Student: The target is a class I SAM-dependent methyltransferase from Helicobacter sp., possibly just one domain of it.

Target sequence: MKKETIESIYNADFYKQQAQLSYQSATFILEYLKGVLPNLKSVIDVGCGVGTWLKAWKDLNPKIQIAGIDGNSVDEKYYWIPLSSYAEVNLTQPCANLLKQITSHFAPPQ

Starting nanobody, numbered sequentially along the chain: QVQLQESGGGLVQAGGSLRLSCAASGSISNYLSMGWYRQAPGKQRELLASIFSSGGTNYADSVKDRFTISRDNAKNTVYLQINSLKPEDTAVYYCNSANLSDDLRPEDYWGQGTQVTVSS

Backbone model:
């Protein structure tokens, strides 16, 4: 029990560090891209994980529409983005099928 | 536990300036960003400025020419310099931070707000 508790704490600290570094990298890179792409209205992240980069996009431009897809999902409490902006999609399928699923899932609102 | 305390608000004539301060206490090791928001009566809270751990900043278009966010890491304090104030800037100004929770997702922390009132 104590060993598992210590290992849980250690793993959580490691994942916090990785998530923080990922977000820092994202804000650094996307701040530059925002200056180059000032009229960007929407973004999709293919292989988004828990959405750290999409969160950074939204933090830099609150009006941007975000969508993320990933082949693996985790417990919903770990996601940095609203689940309405996320879809689990098999990323190894042909591009035509993948694009069809993306379009169907994230259709523009009326 | 992140605790945020704003100060520096008050009554000022149109065209004037104020410097708002937000002192953070407790642990800020999971700190992702800090920012300033405002809320006028009957309106939604709006983001004015953010400063990220990278040092980068972001501003709402409505204030980018008049407001400046800055940070003093040694004092765990973020500032908002608000210049050329107009009556429509009258609002409660809130400090915010975004920190990682134990569930490895961002959580927002808020101060109690400081009132800025701009007379015409």
């Amino acid at each position: 029990m104590k060993k598992e508790t210590i290992e849980s704490i250690y793993n959580a600290d490691f994942y916090k560090q990785q998530a923080q570094l990922s977000y820092q990298s994202a804000t650094f890179i996307l701040e530059y891209l925002k200056g180059v792409l000032p009229n960007l209205k929407s973004v999709i992240d293919v292989g988004c994980g828990v959405g750290t980069w999409l969160k950074a996009w939204k933090d830099l431009n609150p009006k941007i529409q975000i969508a993320g897809i990933d082949g693996n999902s985790v417990d919903e409490k770990y996601y940095w983005i609203p689940l309405s902006s996320y879809a689990e999609v098999n990323l190894t399928q042909p591009c035509a099928n993948l694009l069809k699923q993306i379009t169907s899932h994230f259709a523009p609102p009326q | 536990q992140v605790q945020l305390q704003e100060s520096g608000g008050g009554l000022v004539q149109a065209g004037g300036s104020l410097r708002l301060s937000c002192a953070a206490s407790g642990s800020i090791s999971n700190y992702l960003s800090m920012g300033w928001y405002r809320q006028a009566p009957g309106k939604q809270r709006e983001l004015l400025a953010s400063i990220f751990s990278s040092g980068g900043t972001n501003y709402a278009d409505s204030v980018k020419d008049r407001f400046t966010i800055s940070r003093d890491n040694a004092k765990n304090t973020v500032y908002l310099q608000i210049n050329s104030l107009k009556p429509e800037d009258t609002a409660v100004y809130y400090c915010n931070s975004a920190n990682l929770s134990d569930d490895l997702r961002p959580e927002d922390y808020w101060g109690q707000g400081t009132q800025v009132t701009v007379s015409s």

Tutor: All structures and binding effects here are computed, and only experiments could confirm them.

Student: The first mutant combines G56S in CDR2 with R105D in CDR3. Is it predicted to bind less well than the starting design, our incumbent?

Tutor: Yes, much weaker binding is predicted. The binder's G56 only grazes target E31, while its R105 rests against target K77. The mutant has no reliable pose. Aspartate might seem a natural partner for lysine, but it lacks arginine's long, flexible stem. Since the changes come together, neither can be singled out.

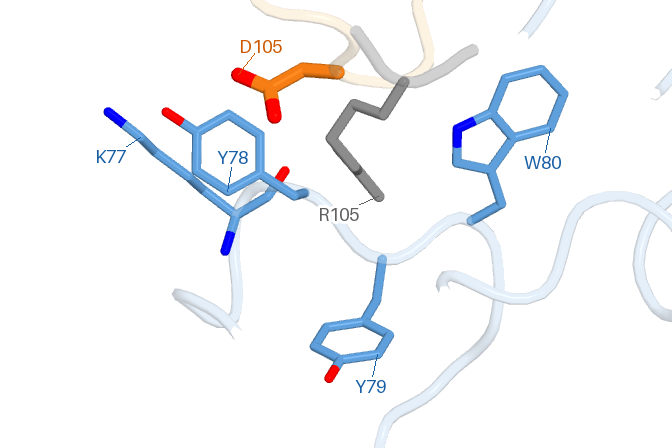
R105D with the mutant laid onto the incumbent's pose, showing the old side chain in gray, the new in orange, and target K77, Y78, Y79 and W80 in blue. Throughout, dashed lines are the polar contacts of just the one model drawn; the discussion ignores those that don't recur across predictions.

Student: Any binding benefit from S101D, in CDR3?

Tutor: No benefit and no harm are predicted, so the incumbent stays. Serine and aspartate both just brush target K16, and the added negative charge forms no salt bridge. Binder S54 gains contact with target Q24, to no evident advantage.

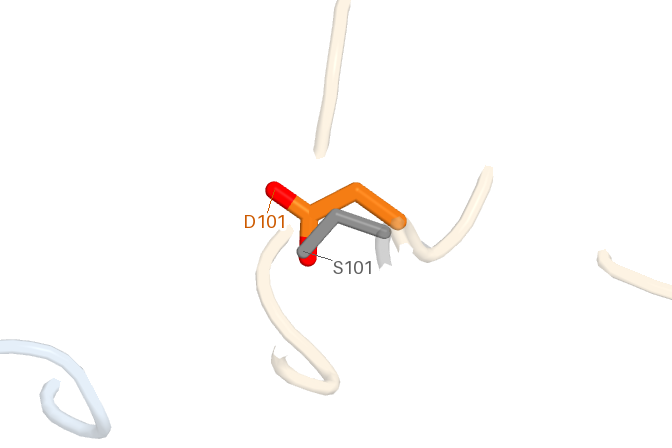
Close-up of S101D, with no target residue near enough to be drawn.

Student: Does L32T, in CDR1, improve binding, or is it a liability?

Tutor: It's a large predicted liability. The binder's leucine nestles against target Q20, Y23 and W80, and with threonine the model cannot place the binder dependably. A shorter, more polar side chain probably covers that largely aromatic patch poorly.

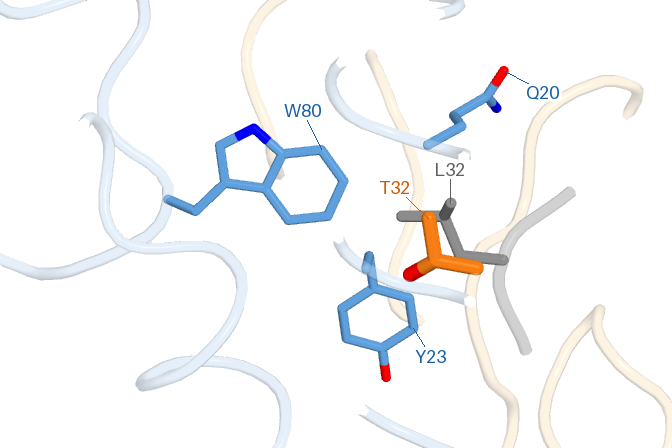
Close-up of L32T with target Q20, Y23 and W80.

Student: Would one expect the CDR1 mutant S29N to bind less well than the incumbent?

Tutor: No, comparable binding is expected, and the change is not kept. Serine has no consistent partner, and asparagine only skims target Q20. A backbone hydrogen bond from binder T57 to target E31 disappears, apparently at little cost.

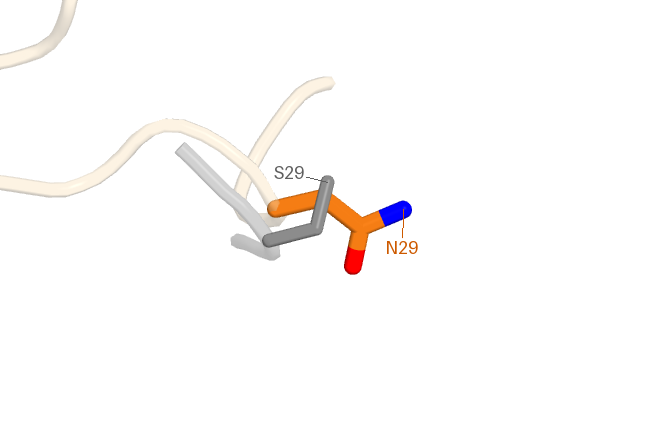
Close-up of S29N, with no target residue within drawing range.

Student: Is there anything to gain from S54I, in CDR2?

Tutor: No, it's predicted to weaken binding. The serine lightly touches target Q24 and T27, and the isoleucine mutant finds no convincing placement. A bulky, branched group may be hard to fit so close to that target helix.

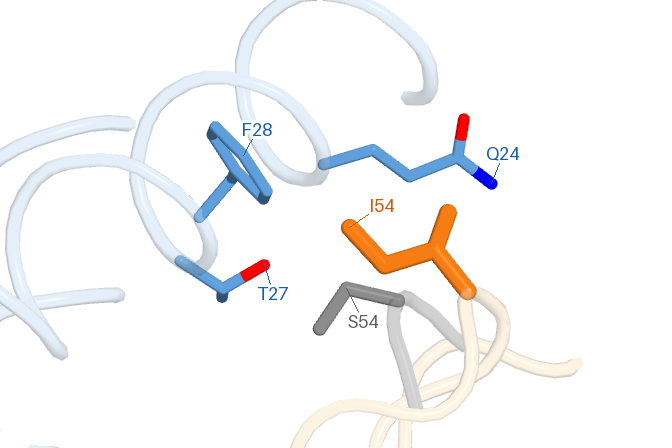
Close-up of S54I with target Q24, T27 and F28.

Student: Does F52K, also in CDR2, help or hurt?

Tutor: It hurts badly in the prediction. The binder's phenylalanine lies against target Y23, T27, D59 and L60, whereas lysine leaves the pose uncertain. Its charge could in principle pair with D59, but that seems a poor trade for a broad hydrophobic ring.

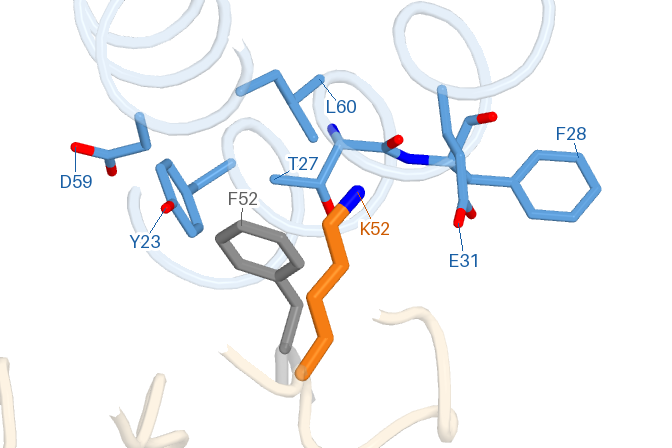
F52K laid onto the incumbent's pose, with target Y23, T27, F28, E31, D59 and L60.

Student: Is N58H, in the same loop, expected to bind less well than the incumbent?

Tutor: Yes, weaker binding is expected. The binder's asparagine hydrogen-bonds to target K34 and to the backbone of target L60, and also leans on L60. With histidine, no trustworthy arrangement emerges. Its ring can form hydrogen bonds too, but probably not with the small amide's geometry.

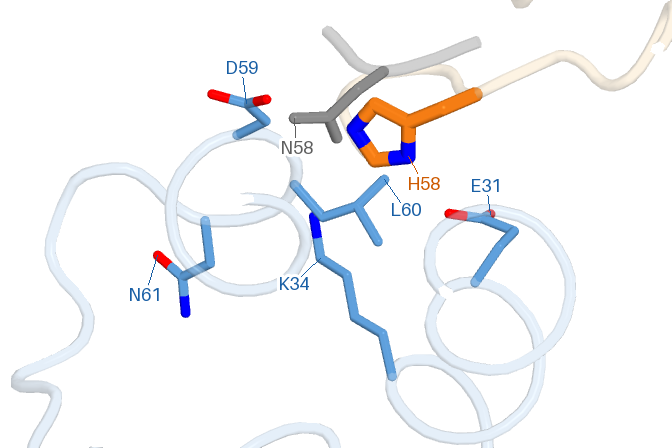
Close-up of N58H with target E31, K34, D59, L60 and N61.

Student: Any binding benefit from D103P, in CDR3?

Tutor: None, it's a predicted liability. The aspartate makes only glancing contact with target K77 and Y78, yet the proline mutant has no settled pose. Such light contacts hardly explain the loss. Proline may distort the loop, and it also removes a negative charge near a lysine.

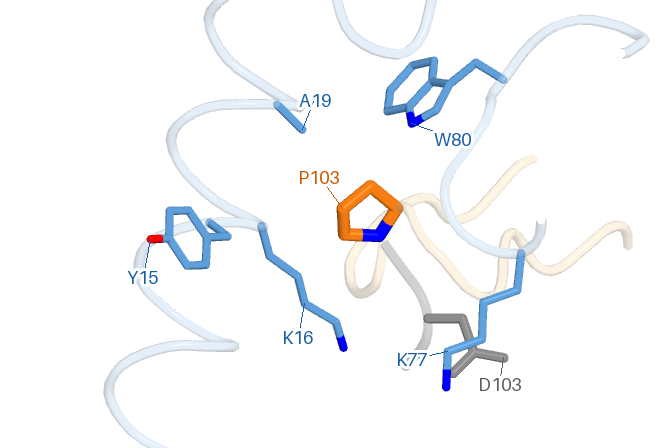
D103P laid onto the incumbent's pose, with target Y15, K16, A19, K77 and W80.

Student: Do L32G in CDR1 and P106I in CDR3 together improve binding, or are they a liability?

Tutor: The pair is a large liability, by the model's estimate, and the binder's position becomes unclear. Glycine removes the side chain that meets target Q20, Y23 and W80, while isoleucine replaces a rigid proline seated against target K55 and W80. Both sites border the same tryptophan. The threonine mutant makes position 32 a suspect, but the blame cannot be divided.

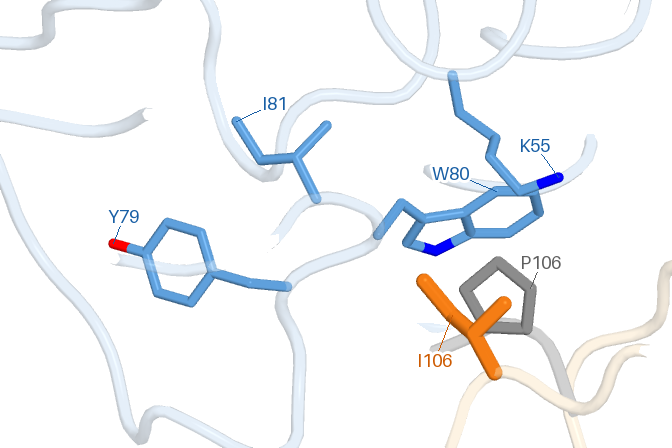
Close-up of P106I with target K55, Y79, W80 and I81.

Student: Should we expect the CDR2 mutant S53A to bind less well than the incumbent?

Tutor: No, about the same binding is expected, so the incumbent stands. Alanine gives up serine's hydrogen bond to target Q24 but still sits against that residue. The hydroxyl therefore looks dispensable, perhaps because water can satisfy the glutamine equally well.

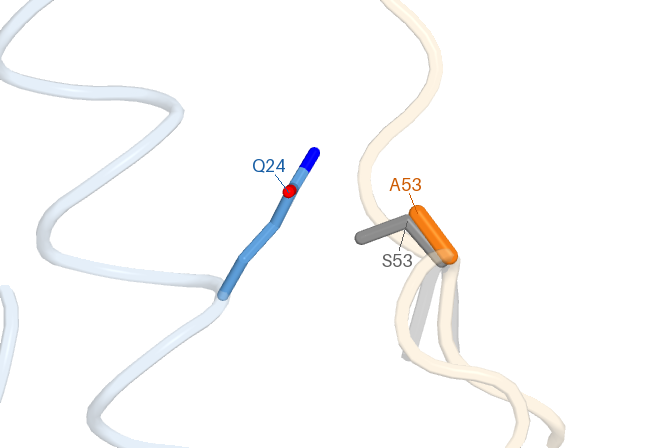
Close-up of S53A with target Q24.

Student: Does L32I bring any benefit?

Tutor: None, binding is computed to weaken, though less than with threonine. Leucine's fit against target Q20, Y23 and W80 again gives way to a doubtful pose. Isoleucine is just as large and hydrophobic but branches closer to the backbone, so shape appears to matter here.

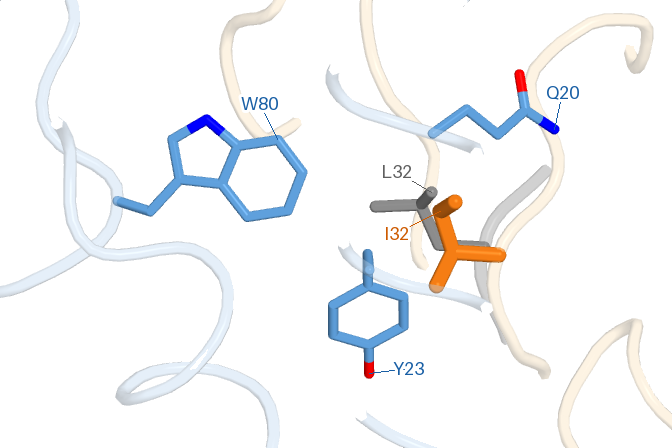
L32I laid onto the incumbent's pose, with target Q20, Y23 and W80.

Student: Does L104V, in CDR3, improve binding, or is it a liability?

Tutor: It improves predicted binding and becomes the incumbent. Leucine touches target Y15 and K16, whereas valine meets target A12, K77 and Y78. Both keep a backbone hydrogen bond to target W80. The smaller side chain may let the loop settle more comfortably between these helices.

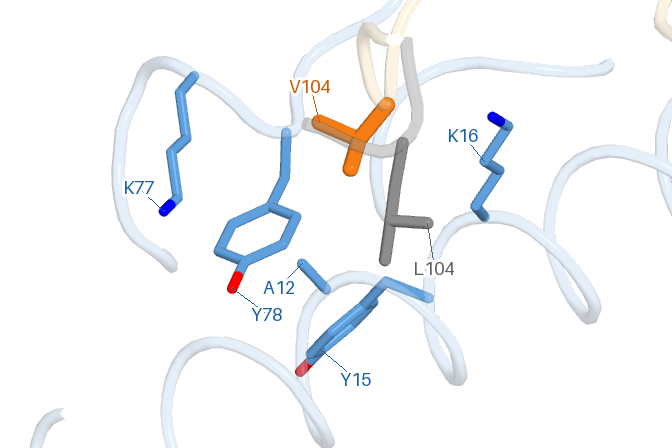
Close-up of L104V with target A12, Y15, K16, K77 and Y78.

Student: With S33N added in CDR1, is the mutant predicted to bind less well than this new incumbent?

Tutor: No, similar binding is predicted, and the change is not carried forward. Serine scarcely reaches target Y23, while asparagine hydrogen-bonds to both Y23 and target D59. Binder V104 also picks up target Y15. The contacts look richer than the outcome, possibly because the new bonds only repay the cost of displacing water.

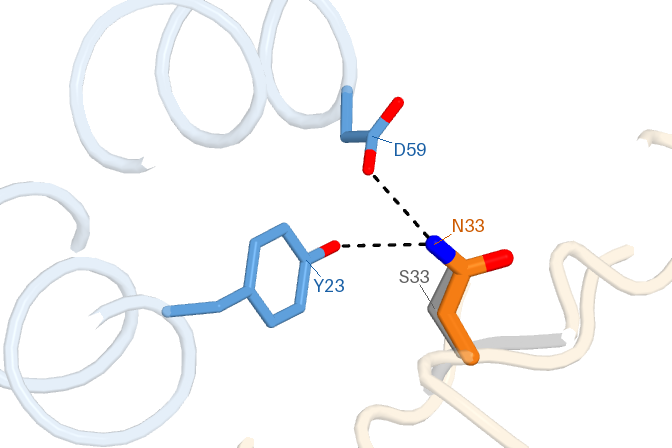
Close-up of S33N with target Y23 and D59.

Student: Any binding benefit from F52M?

Tutor: None, it is modelled as binding less well. In the incumbent, phenylalanine contacts target Y23, T27 and L60. Methionine keeps T27 and L60 and adds target D59, but loses Y23, while binder L32 loses target Q20. Taken with the lysine mutant, this suggests that a flexible chain cannot stand in for an aromatic ring here.

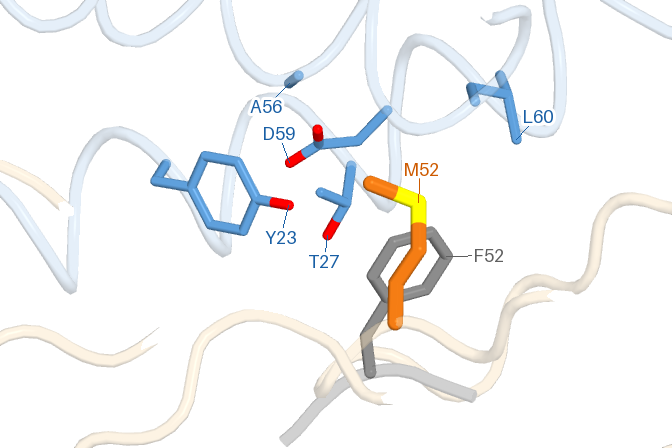
Close-up of F52M with target Y23, T27, A56, D59 and L60.

Student: Does combining F52Y with S53I improve binding, or is it a liability?

Tutor: It improves binding in the prediction, and both changes join L104V in the incumbent. Tyrosine preserves the ring's contacts with target Y23, T27 and L60, and also lies against target D59, hydrogen-bonding to its backbone. Isoleucine trades serine's hydrogen bond to target Q24 for a snug fit against target Q20 and Q24, whose side chains have nonpolar stems. Elsewhere, binder S54, L100 and D103 gain contact with target T27, A19 and K77, respectively. Either change, or both, could be responsible.

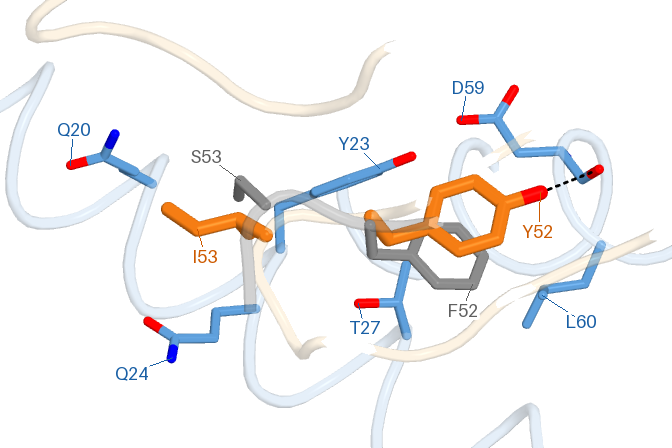
Close-up of F52Y and S53I with target Q20, Y23, Q24, T27, D59 and L60.

Student: Would one expect the G56V mutant to bind less well than that incumbent?

Tutor: No, one would expect better binding, and it takes over as incumbent. Glycine hardly meets target E31, but valine presses against it, plausibly covering the glutamate's hydrocarbon portion. Binder S54 loses its contact with target T27 without cancelling the gain. So position 56 has room for a side chain, although that doesn't tell us what serine alone would do.

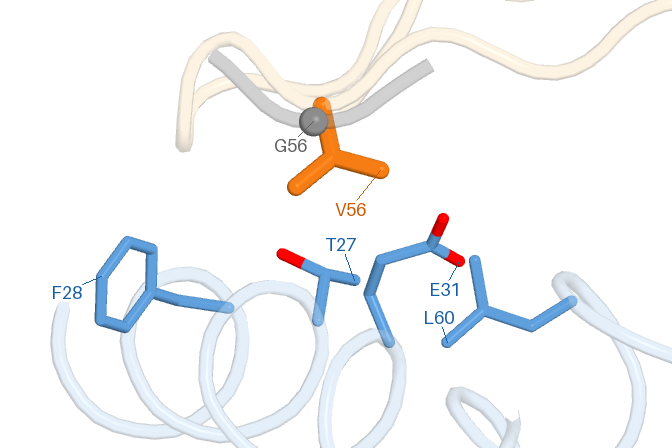
Close-up of G56V with target T27, F28, E31 and L60.

Student: Any binding benefit from I53V?

Tutor: No benefit and no harm are predicted, so isoleucine stays. Both side chains rest against target Q20 and Q24, and isoleucine's extra carbon seems to add little.

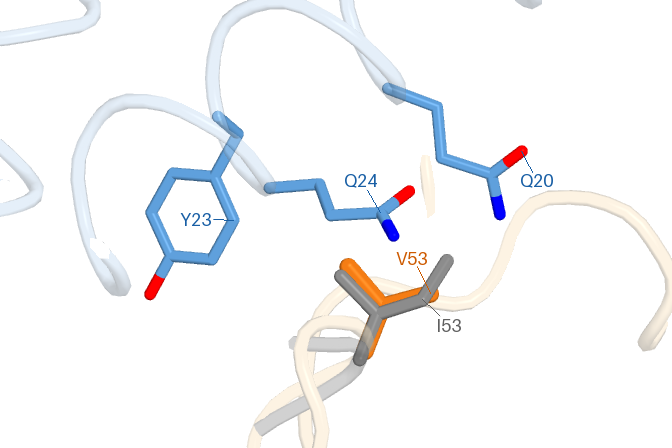
Close-up of I53V with target Q20, Y23 and Q24.

Student: Which design is best overall?

Tutor: The one carrying F52Y, S53I, G56V and L104V. It is predicted to bind far better than the starting design, though its modelled interface is only moderately certain.

Final sequence: QVQLQESGGGLVQAGGSLRLSCAASGSISNYLSMGWYRQAPGKQRELLASIYISGVTNYADSVKDRFTISRDNAKNTVYLQINSLKPEDTAVYYCNSANLSDDVRPEDYWGQGTQVTVSS

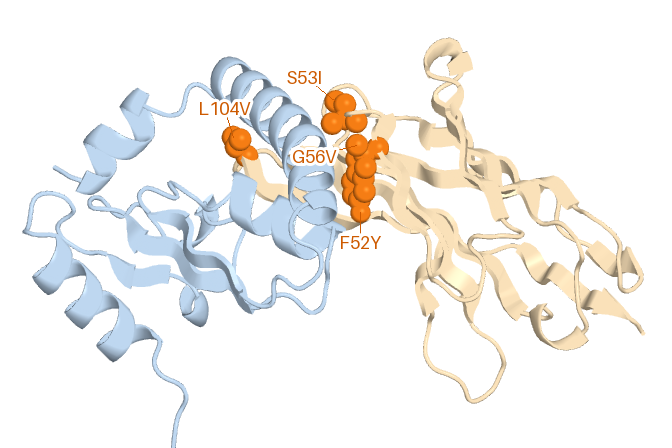
The whole final complex, with the target pale blue, the binder pale orange, and side chains that differ from the start as orange spheres.

Student: What does this target want from a binder?

Tutor: The predictions favor well-shaped hydrophobic and aromatic side chains around target Y23 and W80. Binder position 32 prefers leucine, which spans both. Position 52 needs an aromatic ring against target Y23, T27 and L60, and tyrosine can also bond to the target backbone at D59. Along the target helix bearing Q20, Q24 and E31, isoleucine or valine suits binder position 53, and valine suits 56. Serine remains preferred at 54, where it hydrogen-bonds to target T27 in the final model, as does asparagine at 58 to the backbone of target L60.

In CDR3, the predictions favor valine at 104, with its backbone bonded to target W80. Its side chain lies by target Y15 and K16 in the final model, so its exact partners are uncertain. Binder L100 and P106 also flank W80, while binder D102 and D103 form salt bridges with target K16 and K77, and binder R105 bonds to the backbone of K77. Those roles rest mostly on modelled contacts rather than isolated changes.

The predictions argue against shortening or reshaping the binder's L32, removing the ring at 52, or placing isoleucine at 54, histidine at 58 or proline at 103. They give no reward for the polar changes at 29, 33 and 101, even where new hydrogen bonds appear.